User: How does a small helical binder grip a surface that mixes greasy side chains, exposed backbone and scattered charges? The target is the Appr-1-p processing protein from Pseudonocardiaceae.

Target sequence: MRTPRTDGCHARRVVSIEVARGDITREDVDAIVTAANESLMGGGGVDGAVHRAAGPRLAEAGAAIGPCPPGEAMATPAFDLTPPIRHVIHTVGPAWEGGGHGEAEVLASCYRRSLRVADDLGARTVAFPAIATGVYGFPPVEAARIAVTTIRATATDVTLVRLVAFDEDTEALLTAELARTADA

Starting binder: MPEEDELTDEELEEAYERMRRLVARKAAENEEAFTLDNMTPEERELQRRYRIYYRREMRRRRRRR

Folding the sequences together gives this model.
């Protein structure tokens, strides 16, 4: 008969979170998340870069499965990003309107629902951009906190999340939030 | 039947969830042959309900503005 290990050593499943700066389309992960608009057919910023790298079939797939409401997530293949990236997860962030329209909850839903989609795909490693910052206007410190806390709180089979920052300021905010919550 | 008002909010939420899972399954099956052109009648009905869900949700959000 095998006995349990000591009482104070219950492991919780905790996804590993890493921060990187650079081009999300070059990440060596199973799936990347793109900060889409509701049409799923491409836009500016990181979504523009993802569509350019994946090729025009990505917009065709987006048109077939869309539209997608803010806070939700939908999958497509990664097309010309494969290999190594097998899938693109499209999520639609909130446009910031002052904080009184549920924007924080919508942003948290983007992370949670994208991890749900990753589980549906069987993806174990996922790269996320900074969702809803920049021209969407979400306050960057709060966005970083939502990203890290939501990912840590979400039950998932994903073992590695890489948060890929476009710029130094976003990288620093994510790194600081990881350090602040490392023992939580 | 195109009677949008006959579907409950619960039925539309279920349609969203099922559509999301369907799309993920098709994306995982074959990258090069990804299409929704070959959907079964049941899958097409699911997509129709999903589009009703989307329109209803966007009407709610516009009213909040």
């Amino acid at each position: 008969m095998r006995t349990p290990r000591t009482d104070g050593c219950h492991a919780r499943r905790v996804v590993s979170i890493e921060v990187a700066r650079g081009d999300i389309t070059r990440e060596d992960v199973d799936a990347i998340v793109t900060a889409a608009n509701e049409s799923l057919m491409g836009g500016g910023g990181v979504d523009g870069a993802v569509h350019r790298a994946a090729g025009p079939r990505l917009a065709e797939a987006g048109a077939a499965i869309g539209p997608c409401p803010p806070g939700e997530a939908m999958a497509t293949p990664a097309f010309d990003l494969t290999p190594p990236i097998r899938h693109v997860i499209h999520t639609v962030g909130p446009a910031w309107e002052g904080g009184g329209h549920g924007e924080a909850e919508v942003l948290a839903s983007c992370y949670r629902r994208s991890l749900r989609v990753a589980d549906d795909l069987g993806a174990r490693t996922v790269a996320f951009p900074a969702i809803a910052t920049g021209v969407y206007g979400f306050p960057p410190v709060e966005a970083a906190r939502i990203a890290v806390t939501t990912i840590r709180a979400t039950a998932t089979d994903v073992t590695l999340v890489r948060l890929v920052a476009f710029d130094e300021d976003t990288e620093a905010l994510l790194t600081a939030e990881l350090a602040r919550t490392a023992d939580a | 039947m195109p009677e949008e008002d006959e579907l409950t909010d619960e039925e539309l939420e279920e349609a969203y969830e099922r559509m999301r899972r369907l799309v993920a399954r098709k994306a995982a099956e074959n990258e090069e042959a990804f299409t929704l052109d070959n959907m079964t009648p049941e899958e097409r009905e699911l997509q129709r309900r999903y589009r009703i869900y989307y329109r209803r949700e966007m009407r709610r959000r516009r009213r909040r503005r």

Model: It has to cover the nonpolar parts while compensating the polar groups for any water they lose. The binder starts with its first helix against the target's Ile65, Met74 and Leu121, a connecting loop over Pro77 and Phe79, and its second helix along the target's Gly66 to Pro70 loop. All structures and outcomes here are computed predictions, not measurements.

User: What happens when binder Tyr50, in the second helix, goes to Glu?

Model: Predicted affinity falls. Tyr50 hydrogen-bonds to the backbone of the target's Pro67, and Glu is shorter and normally cannot donate a hydrogen bond. That may explain the loss, but this mutant's placement is too uncertain to tell. The starting design remains the parent sequence, the one each new mutant is built on and compared with.

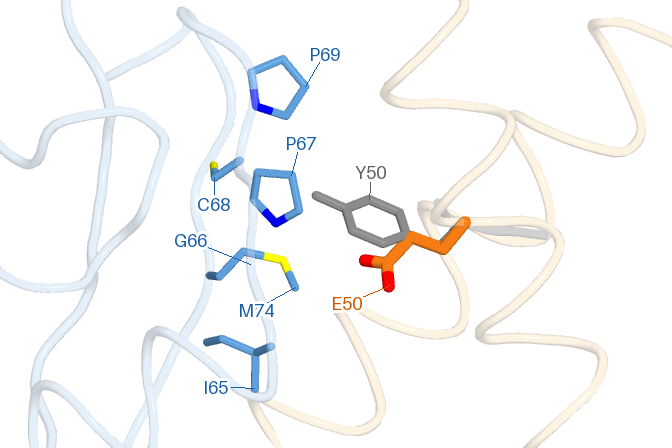
Tyr50 to Glu, overlaid on the parent's pose near target Pro67 and Met74, with the old side chain gray, the new one orange and target residues blue. Throughout, dashed lines are the polar contacts of just the one model drawn; some don't hold up in repeat predictions, and the text doesn't count them.

User: And Arg65 to Tyr, at the binder's C-terminus?

Model: Predicted affinity is essentially unchanged. Arg65 forms a salt bridge with the target's Glu97, which neutral Tyr cannot do. That exposed pair may be worth little, though the mutant has no reliable pose. Arg stays.

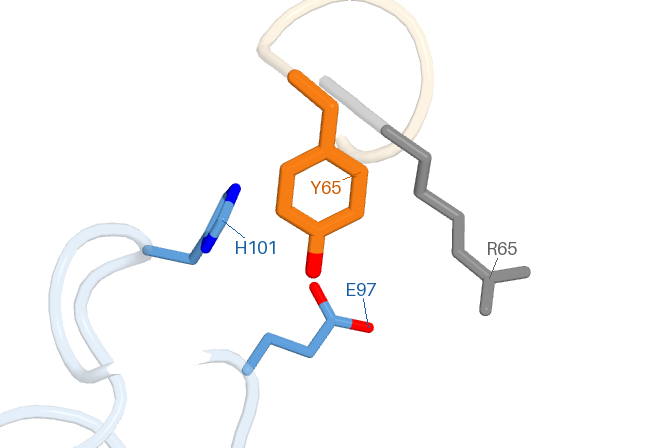
Arg65 to Tyr, with target Glu97 and His101.

User: What about Glu32 to Trp, in the connecting loop?

Model: This mutant's predicted affinity falls. Glu32 only grazes the target's Arg57. Swapping an acid for a bulky ring near that positive charge could be unfavorable, but the model cannot place the mutant with confidence. Glu is retained.

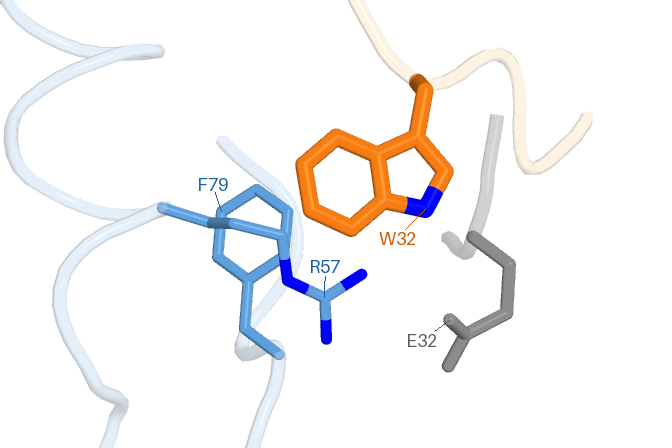
Glu32 to Trp, overlaid on the parent's pose beside target Arg57 and Phe79.

User: Met39 to Phe, farther along that loop?

Model: Predicted affinity rises sharply, and this becomes the parent sequence. Neither side chain touches the target consistently here, so direct contact does not explain it. Elsewhere, binder Val23, Glu31 and Phe34 gain packing against target Ala75, Phe79 and Thr76 respectively, while binder Leu36 leaves Ile65. The stiffer ring may help organize the loop.

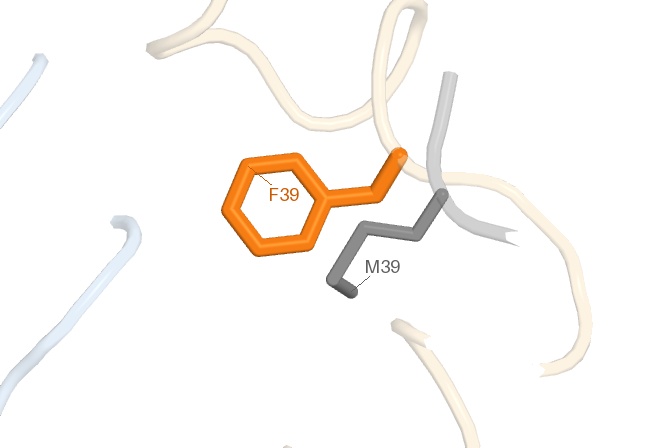
Met39 to Phe, with no target residue near enough to be drawn.

User: How does Met19 to Phe, in the first helix, fare?

Model: It brings a rise in predicted affinity. Met19 rests against the target's Ile65, whereas Phe reaches both Ile65 and Met74. The broad ring probably covers this hydrophobic patch more fully. Phe19 is carried forward.

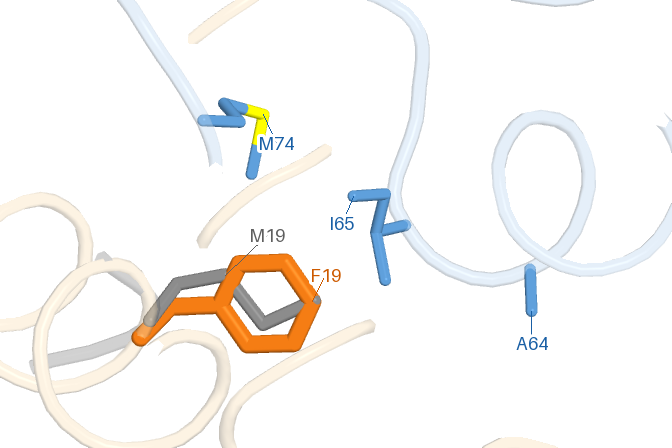
Met19 to Phe, with target Ala64, Ile65 and Met74.

User: Suppose loop residue Glu31 goes to Asp, and Arg61 in the second helix to Glu?

Model: Predicted affinity falls steeply. Asp31 keeps the salt bridge to target Arg57 and the contact with Phe79, but loses Pro77. Binder residue 61 gives up its hydrogen bond to the backbone of target Pro70 and now puts a negative charge near target Glu38. Repulsion is a plausible cause, but the two mutations are not separated. Neither is kept.

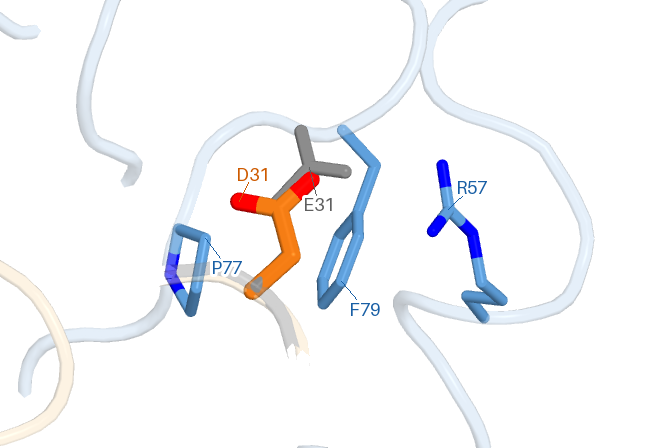
Glu31 to Asp, with target Arg57, Pro77 and Phe79.

User: What does Ala27 to Gly do in the first helix?

Model: Predicted affinity falls with this one. Ala27 sits against the target's Ala75 and Thr76, while Gly merely brushes Pro77. Removing the methyl group probably leaves a gap, and Gly also tends to destabilize helices. Ala stays.

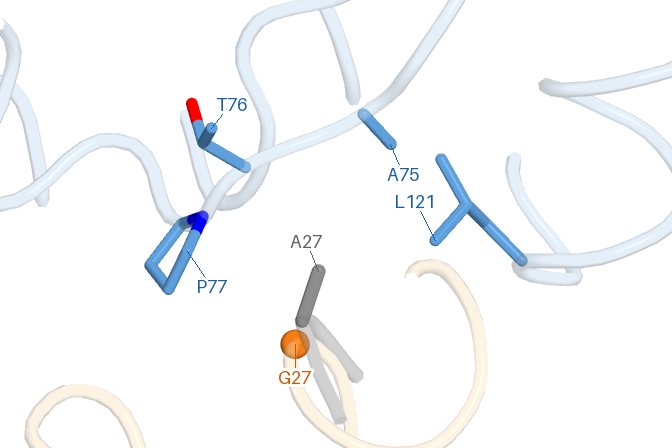
Ala27 to Gly, with target Ala75, Thr76, Pro77 and Leu121.

User: And Val23 to Ala with Ala28 to Ile, in the same helix?

Model: Together they make predicted affinity rise. Val23 presses on target Ile65 and Ala75, which Ala touches only lightly. Ile28 packs against target Leu121, which Ala28 hardly reaches, and binder Arg20 gains contact with Met74. Shifting the bulk may seat the helix better, although neither mutation can be credited alone. Both enter the parent sequence.

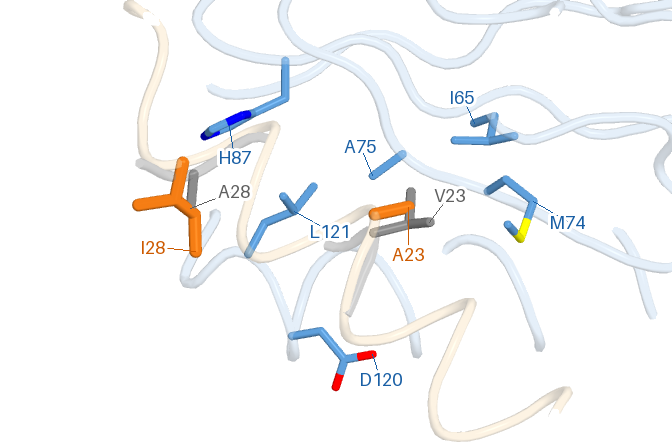
Val23 to Ala and Ala28 to Ile, with target Ile65, Met74, Ala75 and Leu121.

User: What about Arg21 to Phe with Ala27 to Trp?

Model: There is a large fall in predicted affinity. Arg21 skims target Asp120, and Phe finds no lasting partner. Trp27 adds target Ile65 to the Thr76 and Pro77 contacts of Ala, but binder Tyr16 loses a hydrogen bond to target Arg116, and binder Arg20 leaves Met74. The big ring may displace the helix, though Phe21 could share the blame. Both are dropped.

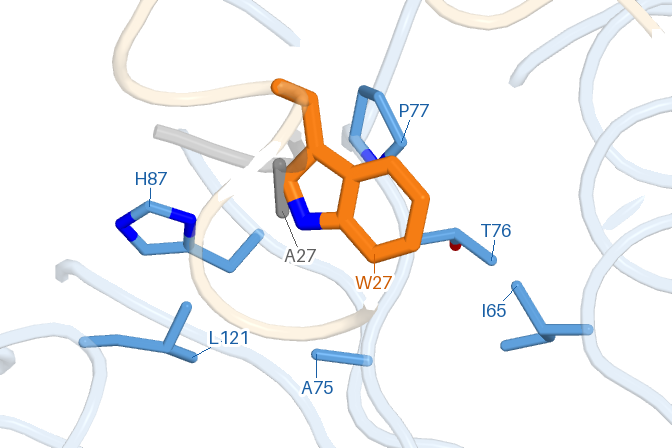
Ala27 to Trp, with target Ile65, Thr76, Pro77 and Leu121.

User: And Ala27 to Leu on its own?

Model: Predicted affinity falls a long way. Leu keeps target Thr76 and Pro77 and adds Ala75, His87 and Leu121. However, binder Tyr16 and Glu17 lose their polar links to target Arg116, and binder Arg20 again leaves Met74. Taken with Gly and Trp, this suggests a space sized for a methyl group, where extra bulk disturbs the rest of the helix. The parent sequence keeps Ala.

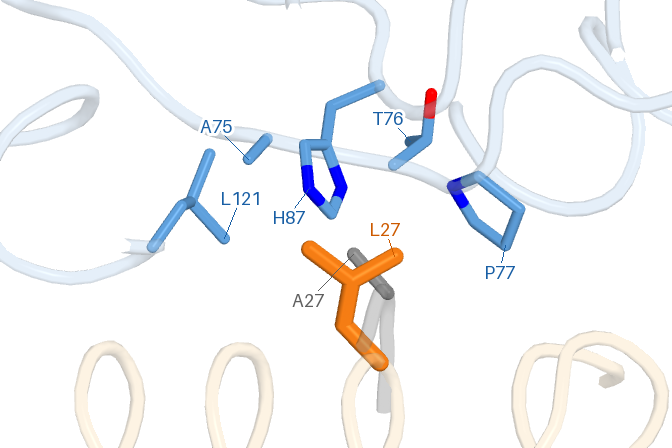
Ala27 to Leu, with target Ala75, Thr76, Pro77, His87 and Leu121.

User: What if Phe19 goes to Met, and Glu43 in the second helix to Asp?

Model: The pair makes predicted affinity fall, and is set aside. Met19 holds target Ile65 but loses Met74, while neither acid at binder position 43 makes a stable contact. Binder Tyr16 and Tyr50 pick up Met74, apparently without compensating. This fits the earlier preference for Phe19, although Asp43 could also weaken its helix.

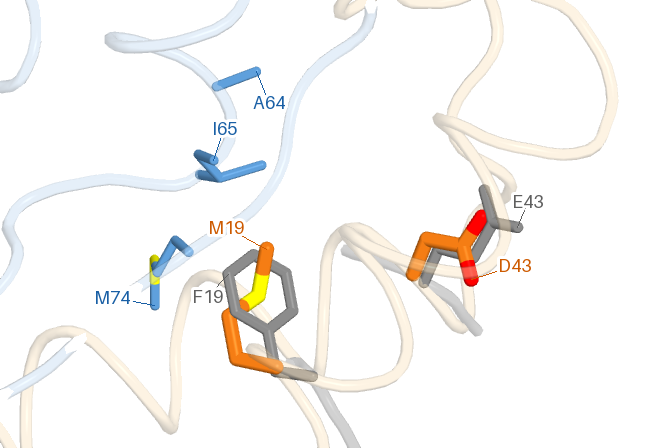
Phe19 to Met and Glu43 to Asp, with target Ala64, Ile65 and Met74.

User: How about Glu31 to Pro with Gln47 to Arg, in the loop and second helix?

Model: Predicted affinity rises, making this the parent sequence. Glu31 has by now no consistent target contact, whereas Pro lies against target Pro77 and may stiffen the loop. Gln47 hydrogen-bonds to the backbone of target Ala64, and the longer Arg reaches Ala63 too. Binder Leu36 also gains Ala64, although binder Tyr16 and Arg51 each lose a hydrogen bond. Either mutation, or both, could account for the gain.

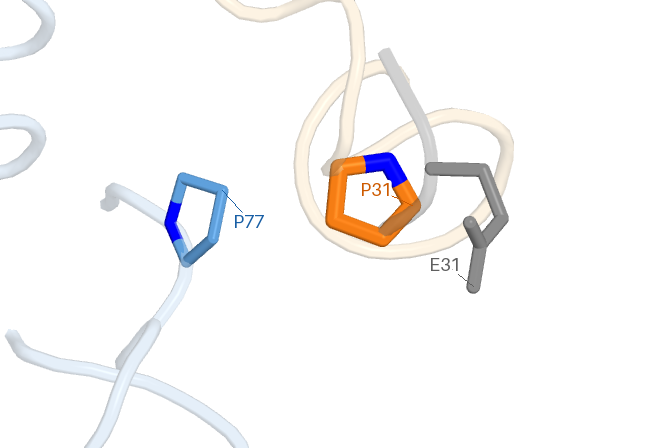
Glu31 to Pro, with target Pro77.

User: And Phe19 to Met combined with Phe34 to Tyr, in the loop?

Model: Here predicted affinity falls heavily. Met19 again loses target Met74. Tyr34 keeps the ring's contacts with target Ala61, Ile65, Thr76 and Pro77 and adds a hydrogen bond to the backbone of Ala75. That bond may not repay the cost of burying a hydroxyl, but Tyr's effect is not isolated. Both Phe residues stay.

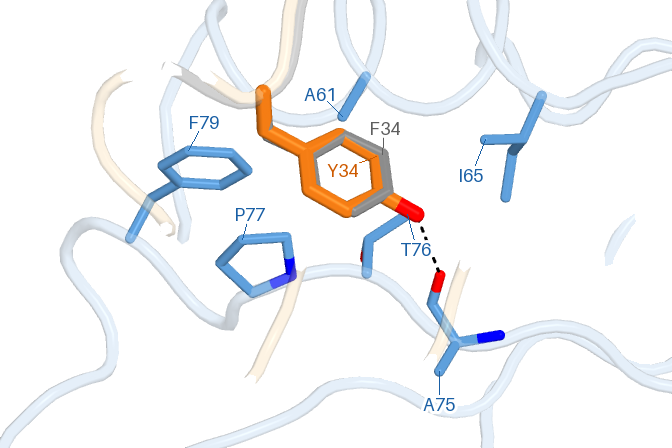
Phe34 to Tyr, with target Ala61, Ile65, Ala75, Thr76 and Pro77.

User: What comes of Tyr16 to Trp in the first helix, with Thr35 to Tyr in the loop?

Model: The result is a fall in predicted affinity. Trp16 preserves Tyr's hydrogen bond and packing with target Glu72 and adds Met74. Tyr35 keeps Thr's contact with target Glu60 and adds Arg57. Meanwhile, binder Ala24 loses target Asp120, and binder Phe39 loses a contact it has acquired with Ala64. The larger rings may shift the fit, but the contacts offer no clear explanation. Neither is adopted.

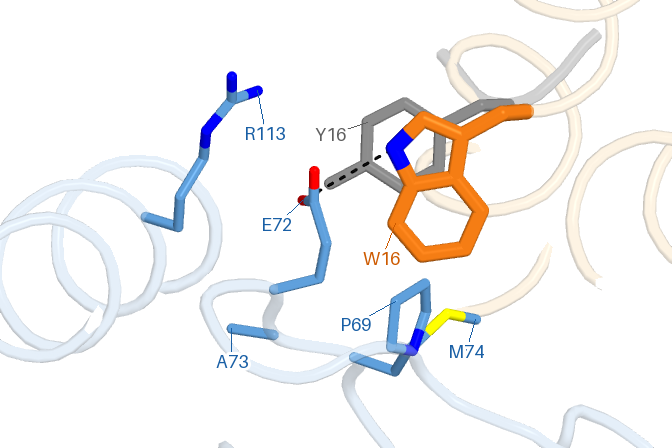
Tyr16 to Trp, with target Glu72, Met74 and Arg113.

User: And Tyr54 to Phe, in the second helix?

Model: Predicted affinity holds about level. Phe loses the hydrogen bond to target Glu38 but still lies on Pro67, Cys68 and Pro69, suggesting that the ring matters more than the hydroxyl. Binder Glu57 and Met58 gain contacts, while binder Arg65 loses its salt bridge. Tyr54 remains.

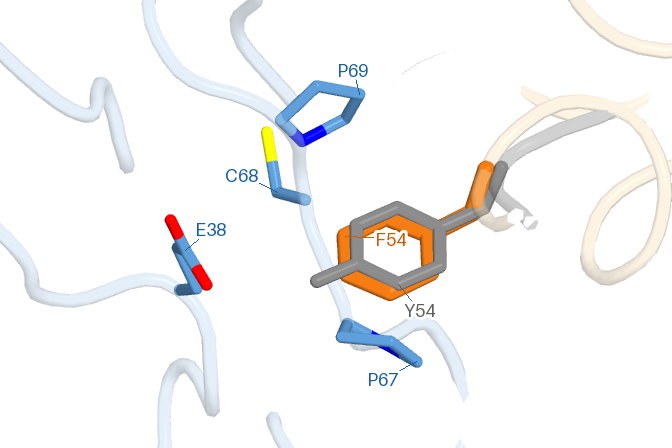
Tyr54 to Phe, with target Glu38, Pro67, Cys68 and Pro69.

User: Which design comes out best overall?

Model: The one combining Met19 to Phe, Val23 to Ala, Ala28 to Ile, Glu31 to Pro, Met39 to Phe and Gln47 to Arg. Its predicted affinity is far above the starting design's, and its interface is modelled with confidence.

Final binder: MPEEDELTDEELEEAYERFRRLAARKAIENPEAFTLDNFTPEERELRRRYRIYYRREMRRRRRRR

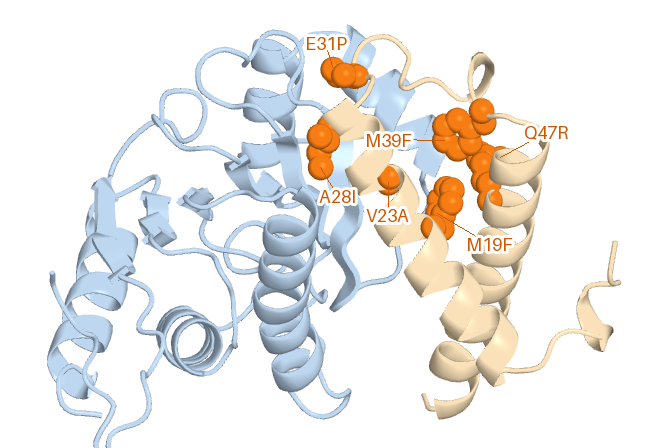
The final complex, with the target pale blue, the binder pale orange and side chains that differ from the start as orange spheres.

User: So what does this target want from a binder?

Model: The predictions favor a closely fitted hydrophobic core: binder Phe19 over target Ile65 and Met74, Ala27 against Thr76 and Pro77, and Phe34 among Ala61, Ile65, Thr76 and Pro77. Binder Phe39 gives the largest single gain, perhaps by shaping the loop. Small Ala23 with Ile28 on target Leu121 is favored as a pair, as is Pro31 with Arg47.

Along the second helix, the modelled interface uses hydrogen-bond donors at binder positions 47, 50, 51 and 61 to meet the target's backbone, and an aromatic ring at 54. At the edges, binder Tyr16 meets target Glu72, Arg20 pairs with Asp120, and Glu32 with Arg57.

The predictions argue against Gly or bulky residues at binder position 27, Met at 19 and, less certainly, Glu at 50 or 61, Trp at 32 and Tyr at 34. They also warn against adding bulk just to touch more of the target, since a new local contact can cost several elsewhere.